# Side-chain changes in a nanobody modelled against a DUF3081 domain-containing protein

Target, a DUF3081 domain-containing protein: MKSKTYDIINQLLLEYETGVRKNDDITIHEVIGLHEEKGVIFGALEVEYNDYCYLIHFEIGNRWVFPSKNDIKEIENTLFNIIDEEIKKHFKN

Starting nanobody (VHH): QVQLVESGGALVQPGGSLRLSCAASGFTVSDRAKRWYRQAPGKEREWVAGMSGRRDSTSYEDSVKGRFTISRDDARNTVYLQMNSLKPEDTAVYYCNVYNGKSYWGQGTQVTVSS

Predicted starting complex, target first:
Amino acid sequence: MKSKTYDIINQLLLEYETGVRKNDDITIHEVIGLHEEKGVIFGALEVEYNDYCYLIHFEIGNRWVFPSKNDIKEIENTLFNIIDEEIKKHFKN
Amino acid sequence: QVQLVESGGALVQPGGSLRLSCAASGFTVSDRAKRWYRQAPGKEREWVAGMSGRRDSTSYEDSVKGRFTISRDDARNTVYLQMNSLKPEDTAVYYCNVYNGKSYWGQGTQVTVSS
């Protein structure tokens, strides 16, 4: 059984993958994987930023017991903060 | 060689229907995110419809919802856009977009809706 938080992240990623939902800086081209284990949601994405494509992996600890509508935005913000940090790892100092 | 080729654009009357095709070669589209965009003269390209890669979820821009349908035929490695109840504001060049390690675009097909 998957958590409600997993369902929310899955739906958000589907919307980004189809293009109905957009981020100004980051394009999500493909959700390669998404799973939940021991209260952590793991994902792999192919994304585009500044005309370069990246394969990124993310982990989000599930801290939302009964997510509300306001929690959906927090989950989305947490997801994109992690994606941004993963993309930045490909930059050289 | 990876290639996307759109076809099916035409001149049609308001209220008419068209089916656009996007034939892919060099890779399989079934597991890939598939999107249609359009660009009217003097305007920026806009997203119209999309289909997720593995789960066949579809989404549509509000102005085309209920009139347009994105679909695929895996045997022909082809993505479709069925367009019904066409309006003059649907006039544009329509582009197919599929991701396969990078973003690929077709050259576009012209749809003109005019009486």

The site on the target comprised helix residues Asn10, Leu13, Leu14, Glu17 and Thr18, loop residue Val20, and strand residues His29, Glu30, Val31 and Glu46. All structures and rankings were computed, and none was checked by experiment. Numbering is sequential along each chain, with no antibody scheme applied.

Each candidate was a set of nanobody changes compared with the parent sequence, the best design up to that point. The first parent was the starting nanobody, which could not be placed reliably on the target.

## 1. Gly53Leu/Ser57Asp/Tyr99Phe

Two CDR2 residues and one in CDR3 were changed, none with established contacts. The candidate ranked lower. Its placement was also uncertain, so no contact could explain the decline.

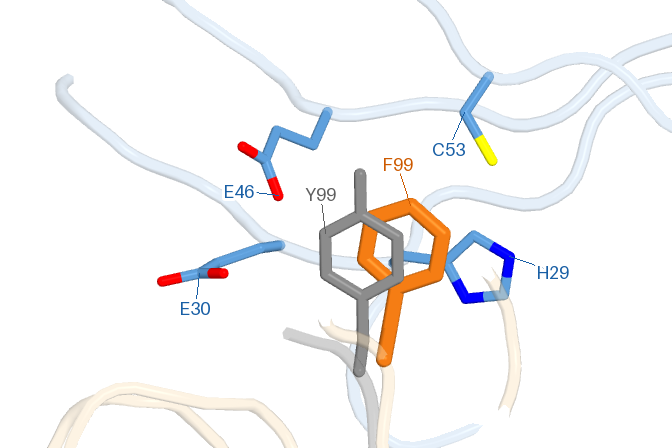
Tyr99Phe near target His29, Glu30, Glu46 and Cys53, with the old side chain gray, the new one orange and target residues blue. The close-ups each come from a single predicted structure, whose polar contacts are dashed; a bond that most other predictions lack is treated as absent in the text.

## 2. Ala33Ser

Ala33 in CDR1, likewise without defined contacts, gained a hydroxyl group. This candidate outperformed the starting nanobody in silico and became the parent sequence. In the pose that emerged, Ser33 hydrogen-bonded to the backbone of target Glu17 and, through its own backbone, to target Glu30. The small polar side chain may have helped anchor CDR1 between helix and strand.

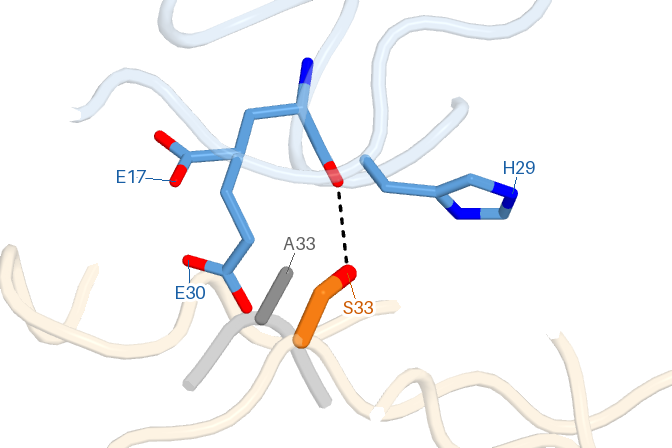
Ala33Ser beside target Glu17, His29 and Glu30.

## 3. Ser103His

Ser103 in CDR3 had only grazed target His29 and Glu48. With histidine there, the design ranked far lower and lost its defined pose. The larger ring may have been hard to accommodate in this parent's arrangement.

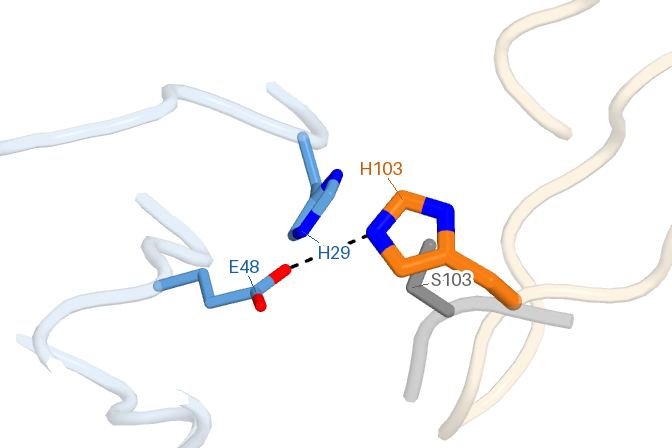
Ser103His with target His29 and Glu48.

## 4. Ser57Val

Ser57 in CDR2 lay at the fringe of target Leu14 and Thr18. The ranking was essentially unchanged, and the parent was kept. Val57 packed against target Leu14, while nanobody Arg55 lost its packing on target Val31, so gain and loss may have cancelled.

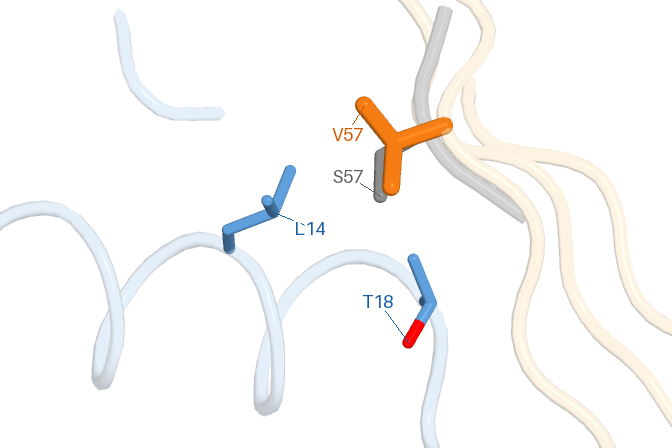
Ser57Val near target Leu14 and Thr18.

## 5. Gly50Gln/Ser52Arg/Ser103Thr

In CDR2, Gly50 had brushed target Thr18 and Ser52 had rested against target Glu17. Ser103 had been marginal to target His29 and Glu48. The candidate ranked far higher, and all three changes entered the parent sequence.

The pose shifted. Gln50 hydrogen-bonded to and packed against target Glu17. Arg52 formed a salt bridge with that same glutamate, hydrogen-bonded to target Asn10 and lay against target Val31. Thr103 only skimmed target His29.

In CDR1, Arg32 and Arg35 gained salt bridges to target Glu46 and Glu17, respectively, and Ser33 added a hydrogen bond to target Glu30. Ser33 lost its bond to the target backbone at Glu17, and Arg35 lost those at Tyr16 and Ile28. Better pairing of the target's acidic groups probably drove the gain, although the three changes were not separated.

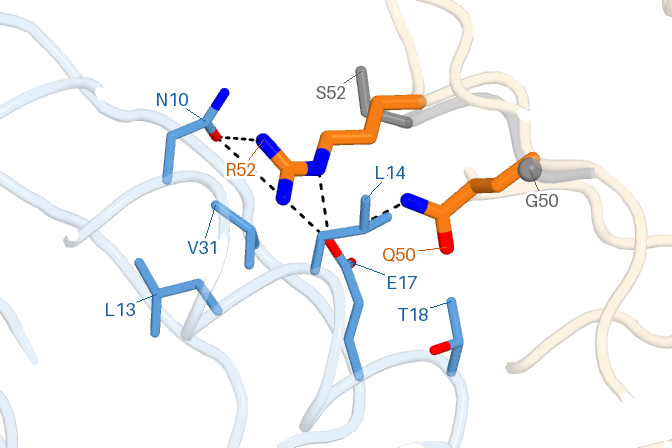
Ser52Arg and Gly50Gln, with the binders superposed, among target Asn10, Leu13, Leu14, Glu17, Thr18 and Val31.

## 6. Gln50Gly/Tyr99Phe/Thr103Ser

Gln50 had engaged target Glu17, Tyr99 had packed against target His29 and Glu30, and Thr103 had skimmed His29. The combination underperformed severely in silico, leaving no dependable pose. Removal of the glutamine's hydrogen bond and packing was a plausible cause, but was not tested alone.

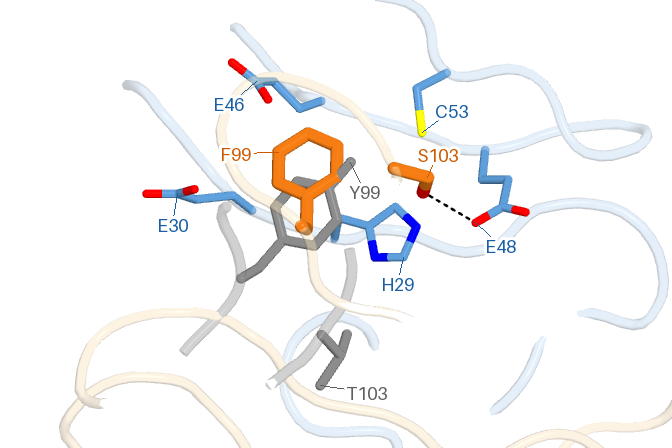
Tyr99Phe and Thr103Ser near target His29, Glu30, Glu46, Glu48 and Cys53.

## 7. Arg55Lys/Tyr99Lys

Arg55 in CDR2 had no persistent target contact, whereas Tyr99 lay against target His29 and Glu30. The candidate ranked about level with the parent and was not adopted. Lys55 grazed target Gly33 and Leu34, Lys99 still packed on His29, and nanobody Arg32 gained packing on Glu30. The lysine's aliphatic stem apparently could stand in for the ring.

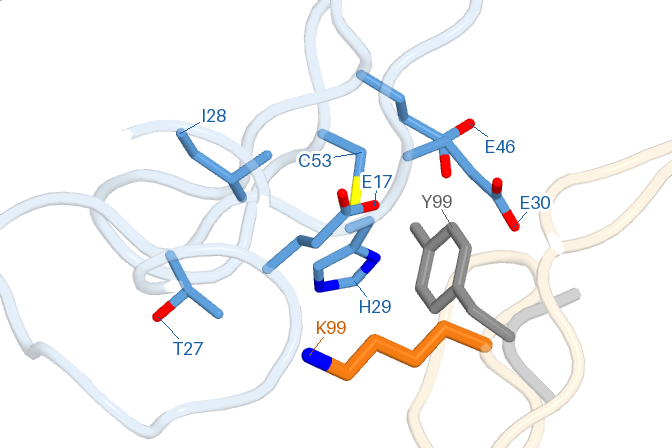
Tyr99Lys with target Glu17, Thr27, Ile28, His29, Glu30, Glu46 and Cys53.

## 8. Arg35Gly

Arg35 had formed a salt bridge with target Glu17 and hydrogen bonds to the target backbone at Glu17 and His29. Removing its side chain ranked far lower. The nanobody could no longer be placed with confidence, suggesting that this arginine's link to both helix and strand was central to the pose.

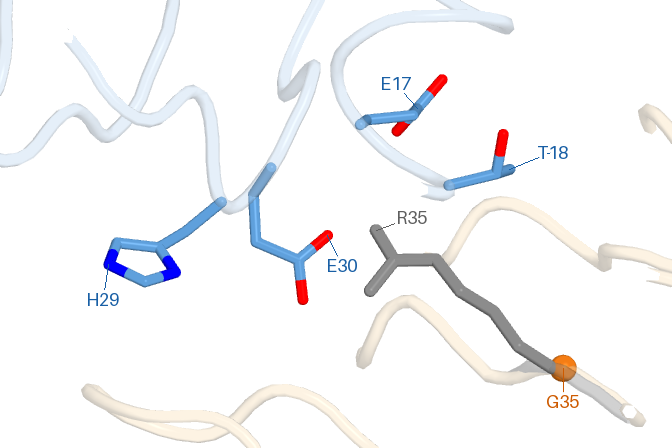
Arg35Gly, overlaid on the parent pose, beside target Glu17, Thr18, His29 and Glu30.

## 9. Arg32Asn/Ser33Asn/Arg35Gln

These CDR1 residues had supplied a salt bridge to target Glu46 (Arg32), hydrogen bonds to target Glu30 (Ser33) and the links to target Glu17 and His29 (Arg35). The ranking fell steeply, and the pose became uncertain. Neutral amides can donate hydrogen bonds but cannot form salt bridges, so the loss of two positive charges probably contributed.

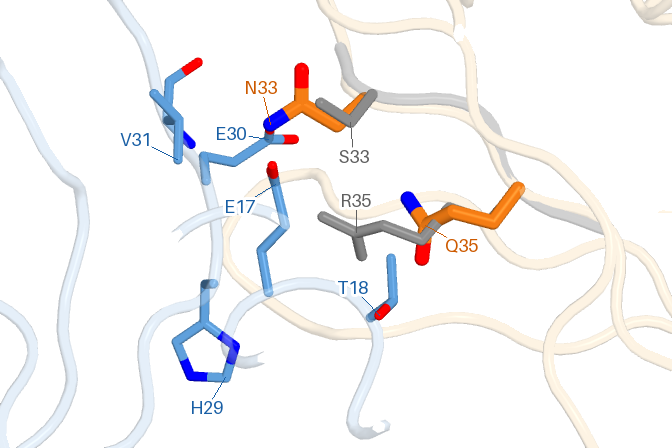
Arg35Gln and Ser33Asn, overlaid on the parent pose, with target Glu17, Thr18, His29, Glu30 and Val31.

## 10. Arg52Ala

Arg52 had contacted target Asn10, Glu17 and Val31. The alanine variant underperformed by a wide margin in silico and had no settled placement. A methyl group offers neither the charge nor the reach to serve those three partners, and this single change indicated that the parent depended on Arg52.

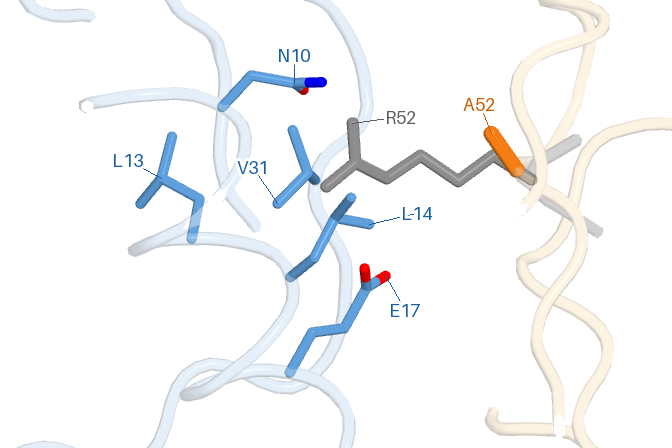
Arg52Ala near target Asn10, Leu13, Leu14, Glu17 and Val31.

## 11. Arg35Lys/Ser59Phe

Arg35 had bridged target Glu17 and His29, and Ser59 in CDR2 had packed against target Leu14. The candidate ranked lower. Lys35 kept only the hydrogen bond to the Glu17 backbone, while Phe59 still packed on Leu14. Nanobody Ser33 gained a hydrogen bond to Glu17, but Gln50 lost its packing there and framework Trp47 lost its packing on target Val20. Lysine may have been unable to match the branched hydrogen bonding of arginine, though the bulky phenylalanine could also have contributed.

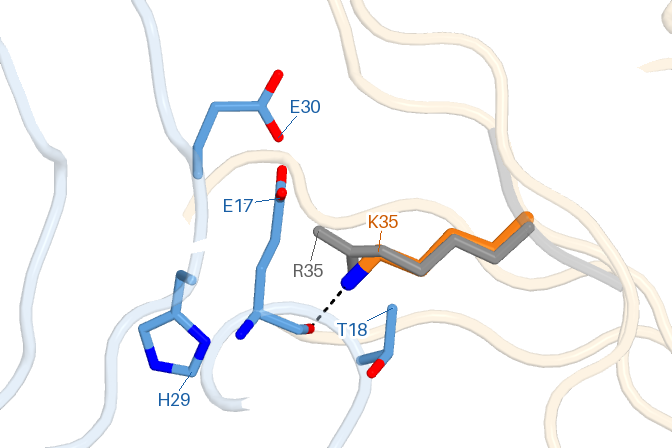
Arg35Lys beside target Glu17, Thr18, His29 and Glu30.

## 12. Arg52Ser/Tyr99Phe

Arg52, the partner of target Asn10, Glu17 and Val31, reverted to serine, and Tyr99, against target His29 and Glu30, lost its hydroxyl. The result ranked far below the parent, without a reliable pose. Given the alanine result, shortening residue 52 was the likelier cause.

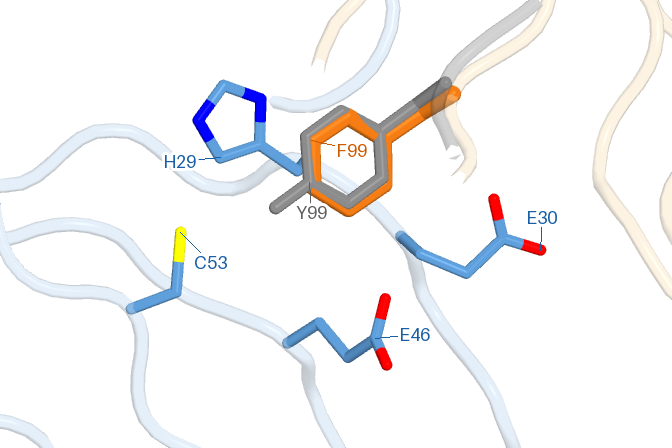
Tyr99Phe with target His29, Glu30, Glu46 and Cys53.

## 13. Arg52Tyr/Ser59Lys

Arg52 had been salt-bridged to target Glu17, and Ser59 had rested on target Leu14. This pair underperformed heavily in silico, and no clear pose remained. Tyrosine has size but no positive charge, and a lysine at position 59 apparently did not compensate.

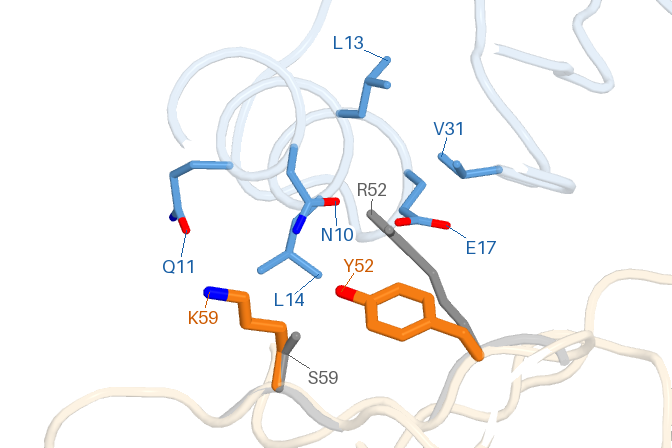
Arg52Tyr and Ser59Lys, overlaid on the parent pose, among target Asn10, Gln11, Leu13, Leu14, Glu17 and Val31.

## 14. Tyr99Phe/Thr103His

In CDR3, Tyr99 had packed against target His29 and Glu30, while Thr103 had made only slight contact with His29. The candidate ranked higher and became the parent sequence. Phe99 packed on His29 and target Glu46, His103 hydrogen-bonded to His29, and nanobody Arg35 gained a salt bridge to Glu30.

The added polar contacts may explain the gain, but neither change could be credited alone. Histidine at 103 had fared badly in candidate 3, before the pose shifted and with Tyr99 present, so its value seemed to depend on its surroundings.

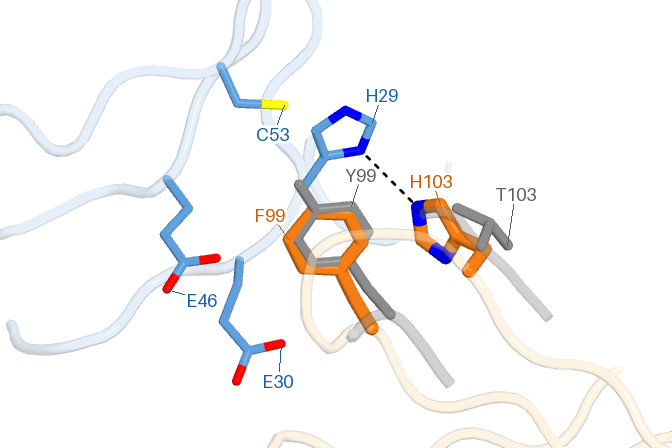
Tyr99Phe and Thr103His near target His29, Glu30, Glu46 and Cys53.

## 15. Asp31Val

Asp31 in CDR1 had been in glancing contact with target Glu30. Valine left the ranking about where it was, and aspartate was retained. The contact stayed just as slight, suggesting that this position was too peripheral for its charge to matter much.

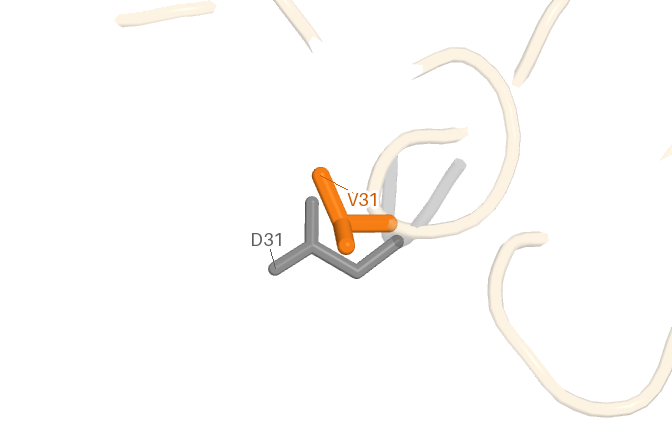
Close-up of Asp31Val, with no target residue near enough to be drawn.

## 16. Ser33Glu

In this parent, Ser33 had hydrogen-bonded to target Glu30 through its own backbone. The glutamate variant ranked far lower and could not be positioned reliably. A longer, negative side chain near target Glu17 and Glu30 probably introduced repulsion, crowding or both.

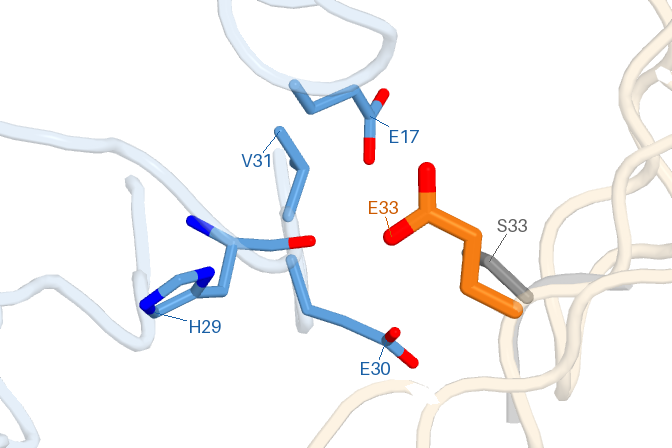
Ser33Glu, overlaid on the parent pose, beside target Glu17, His29, Glu30 and Val31.

## 17. Arg52Tyr/Ser59Arg

Arg52 still contacted target Asn10, Glu17 and Val31, and Ser59 target Leu14. Their joint replacement underperformed sharply in silico. Tyr52 hydrogen-bonded to and packed on Glu17, and Arg59 hydrogen-bonded to target Gln11 while packing on Leu14. Nanobody Arg55 gained a bond to Asn10, but Gln50 lost its packing on Glu17. The new hydrogen bonds apparently could not make up for the missing salt bridge from position 52.

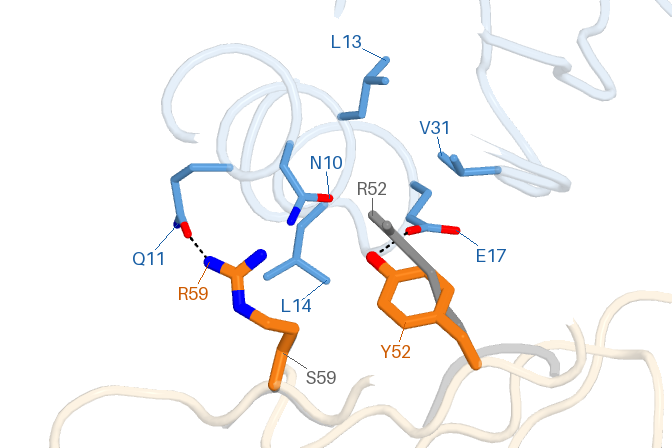
Arg52Tyr and Ser59Arg among target Asn10, Gln11, Leu13, Leu14, Glu17 and Val31.

## 18. Arg52Phe/Ser59Gly

Phenylalanine replaced the arginine paired with target Glu17, and glycine replaced the serine against target Leu14. The ranking dropped far below the parent's, and the pose was unresolved. A nonpolar ring supplies neither a salt bridge nor a conventional hydrogen bond, and lost packing at position 59 may have added to the cost.

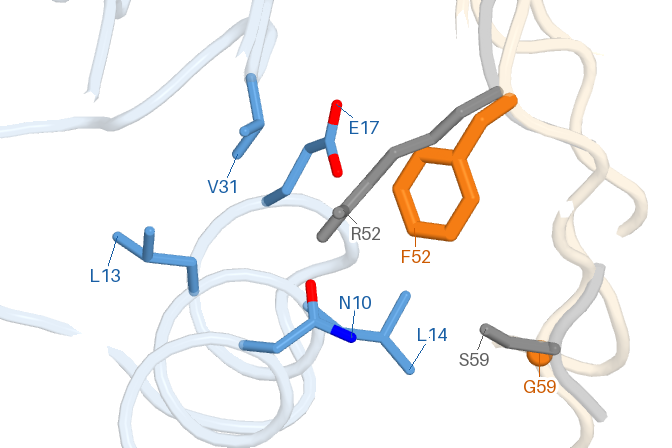
Arg52Phe and Ser59Gly near target Asn10, Leu13, Leu14, Glu17 and Val31.

## 19. Asp31Glu/Arg52Ala/Ser57Val

Asp31 had grazed target Glu30, Arg52 had held its three target contacts, and Ser57 had no lasting partner. The candidate ranked far lower. None of the new residues contacted the target consistently, although nanobody Arg55 gained a hydrogen bond to target Asn10. Loss of Arg52, damaging by itself in candidate 10, was the probable cause.

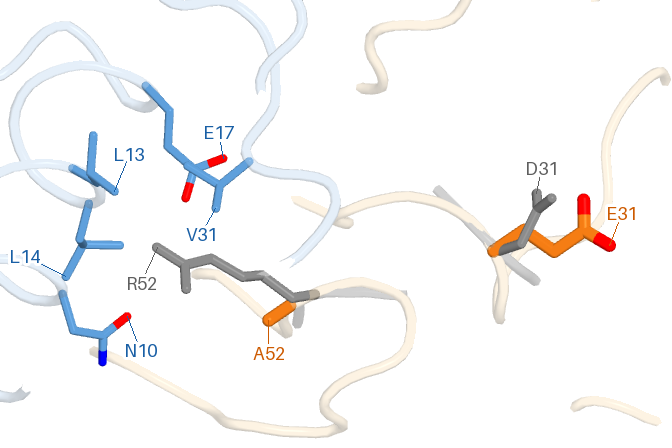
Arg52Ala and Asp31Glu with target Asn10, Leu13, Leu14, Glu17 and Val31.

## Final design and preferences of the target

Candidate 14 was the best design overall. It carried Ala33Ser/Gly50Gln/Ser52Arg/Tyr99Phe/Ser103His relative to the starting nanobody, ranked far above it, and had a confidently predicted interface.

Final sequence: QVQLVESGGALVQPGGSLRLSCAASGFTVSDRSKRWYRQAPGKEREWVAQMRGRRDSTSYEDSVKGRFTISRDDARNTVYLQMNSLKPEDTAVYYCNVFNGKHYWGQGTQVTVSS

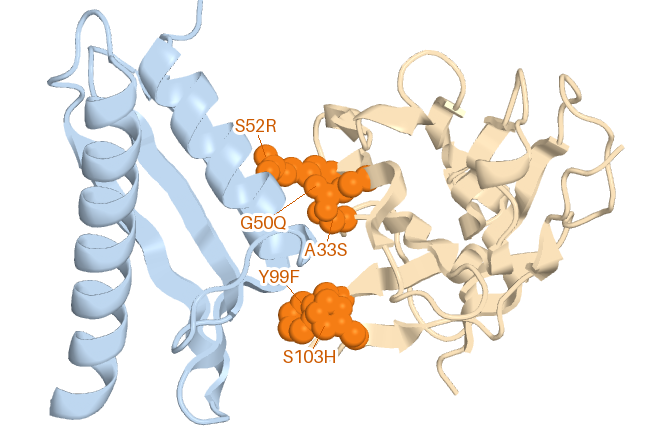
The final complex, with the target pale blue, the nanobody pale orange and side chains that differ from the start as orange spheres.

The predictions favored arginines directed at the target's glutamates. Nanobody Arg52 paired with Glu17 while reaching Asn10 and Val31, and Arg35 paired with Glu17 and Glu30 while bonding to the His29 backbone. Every candidate that replaced either ranked lower. Arg32, which bridged Glu30 and Glu46, and Gln50, a neutral hydrogen-bonding partner for Glu17, extended this network, although neither was changed alone.

Around that core, the models favored a small polar serine at nanobody position 33, and Phe99 with His103 against target His29. Framework Trp47 covered target Leu14, Thr18 and Val20, Tyr37 bonded to the Thr18 backbone, and Ser59 packed on Leu14. Positions 31, 55 and 57 appeared tolerant of change but offered no gain.

The predictions argued against an acidic residue at 33, against short or aromatic replacements for Arg52, and against removing or neutralizing Arg35. Even lysine at 35, tested alongside Phe59, did not reproduce the arginine's modelled contacts.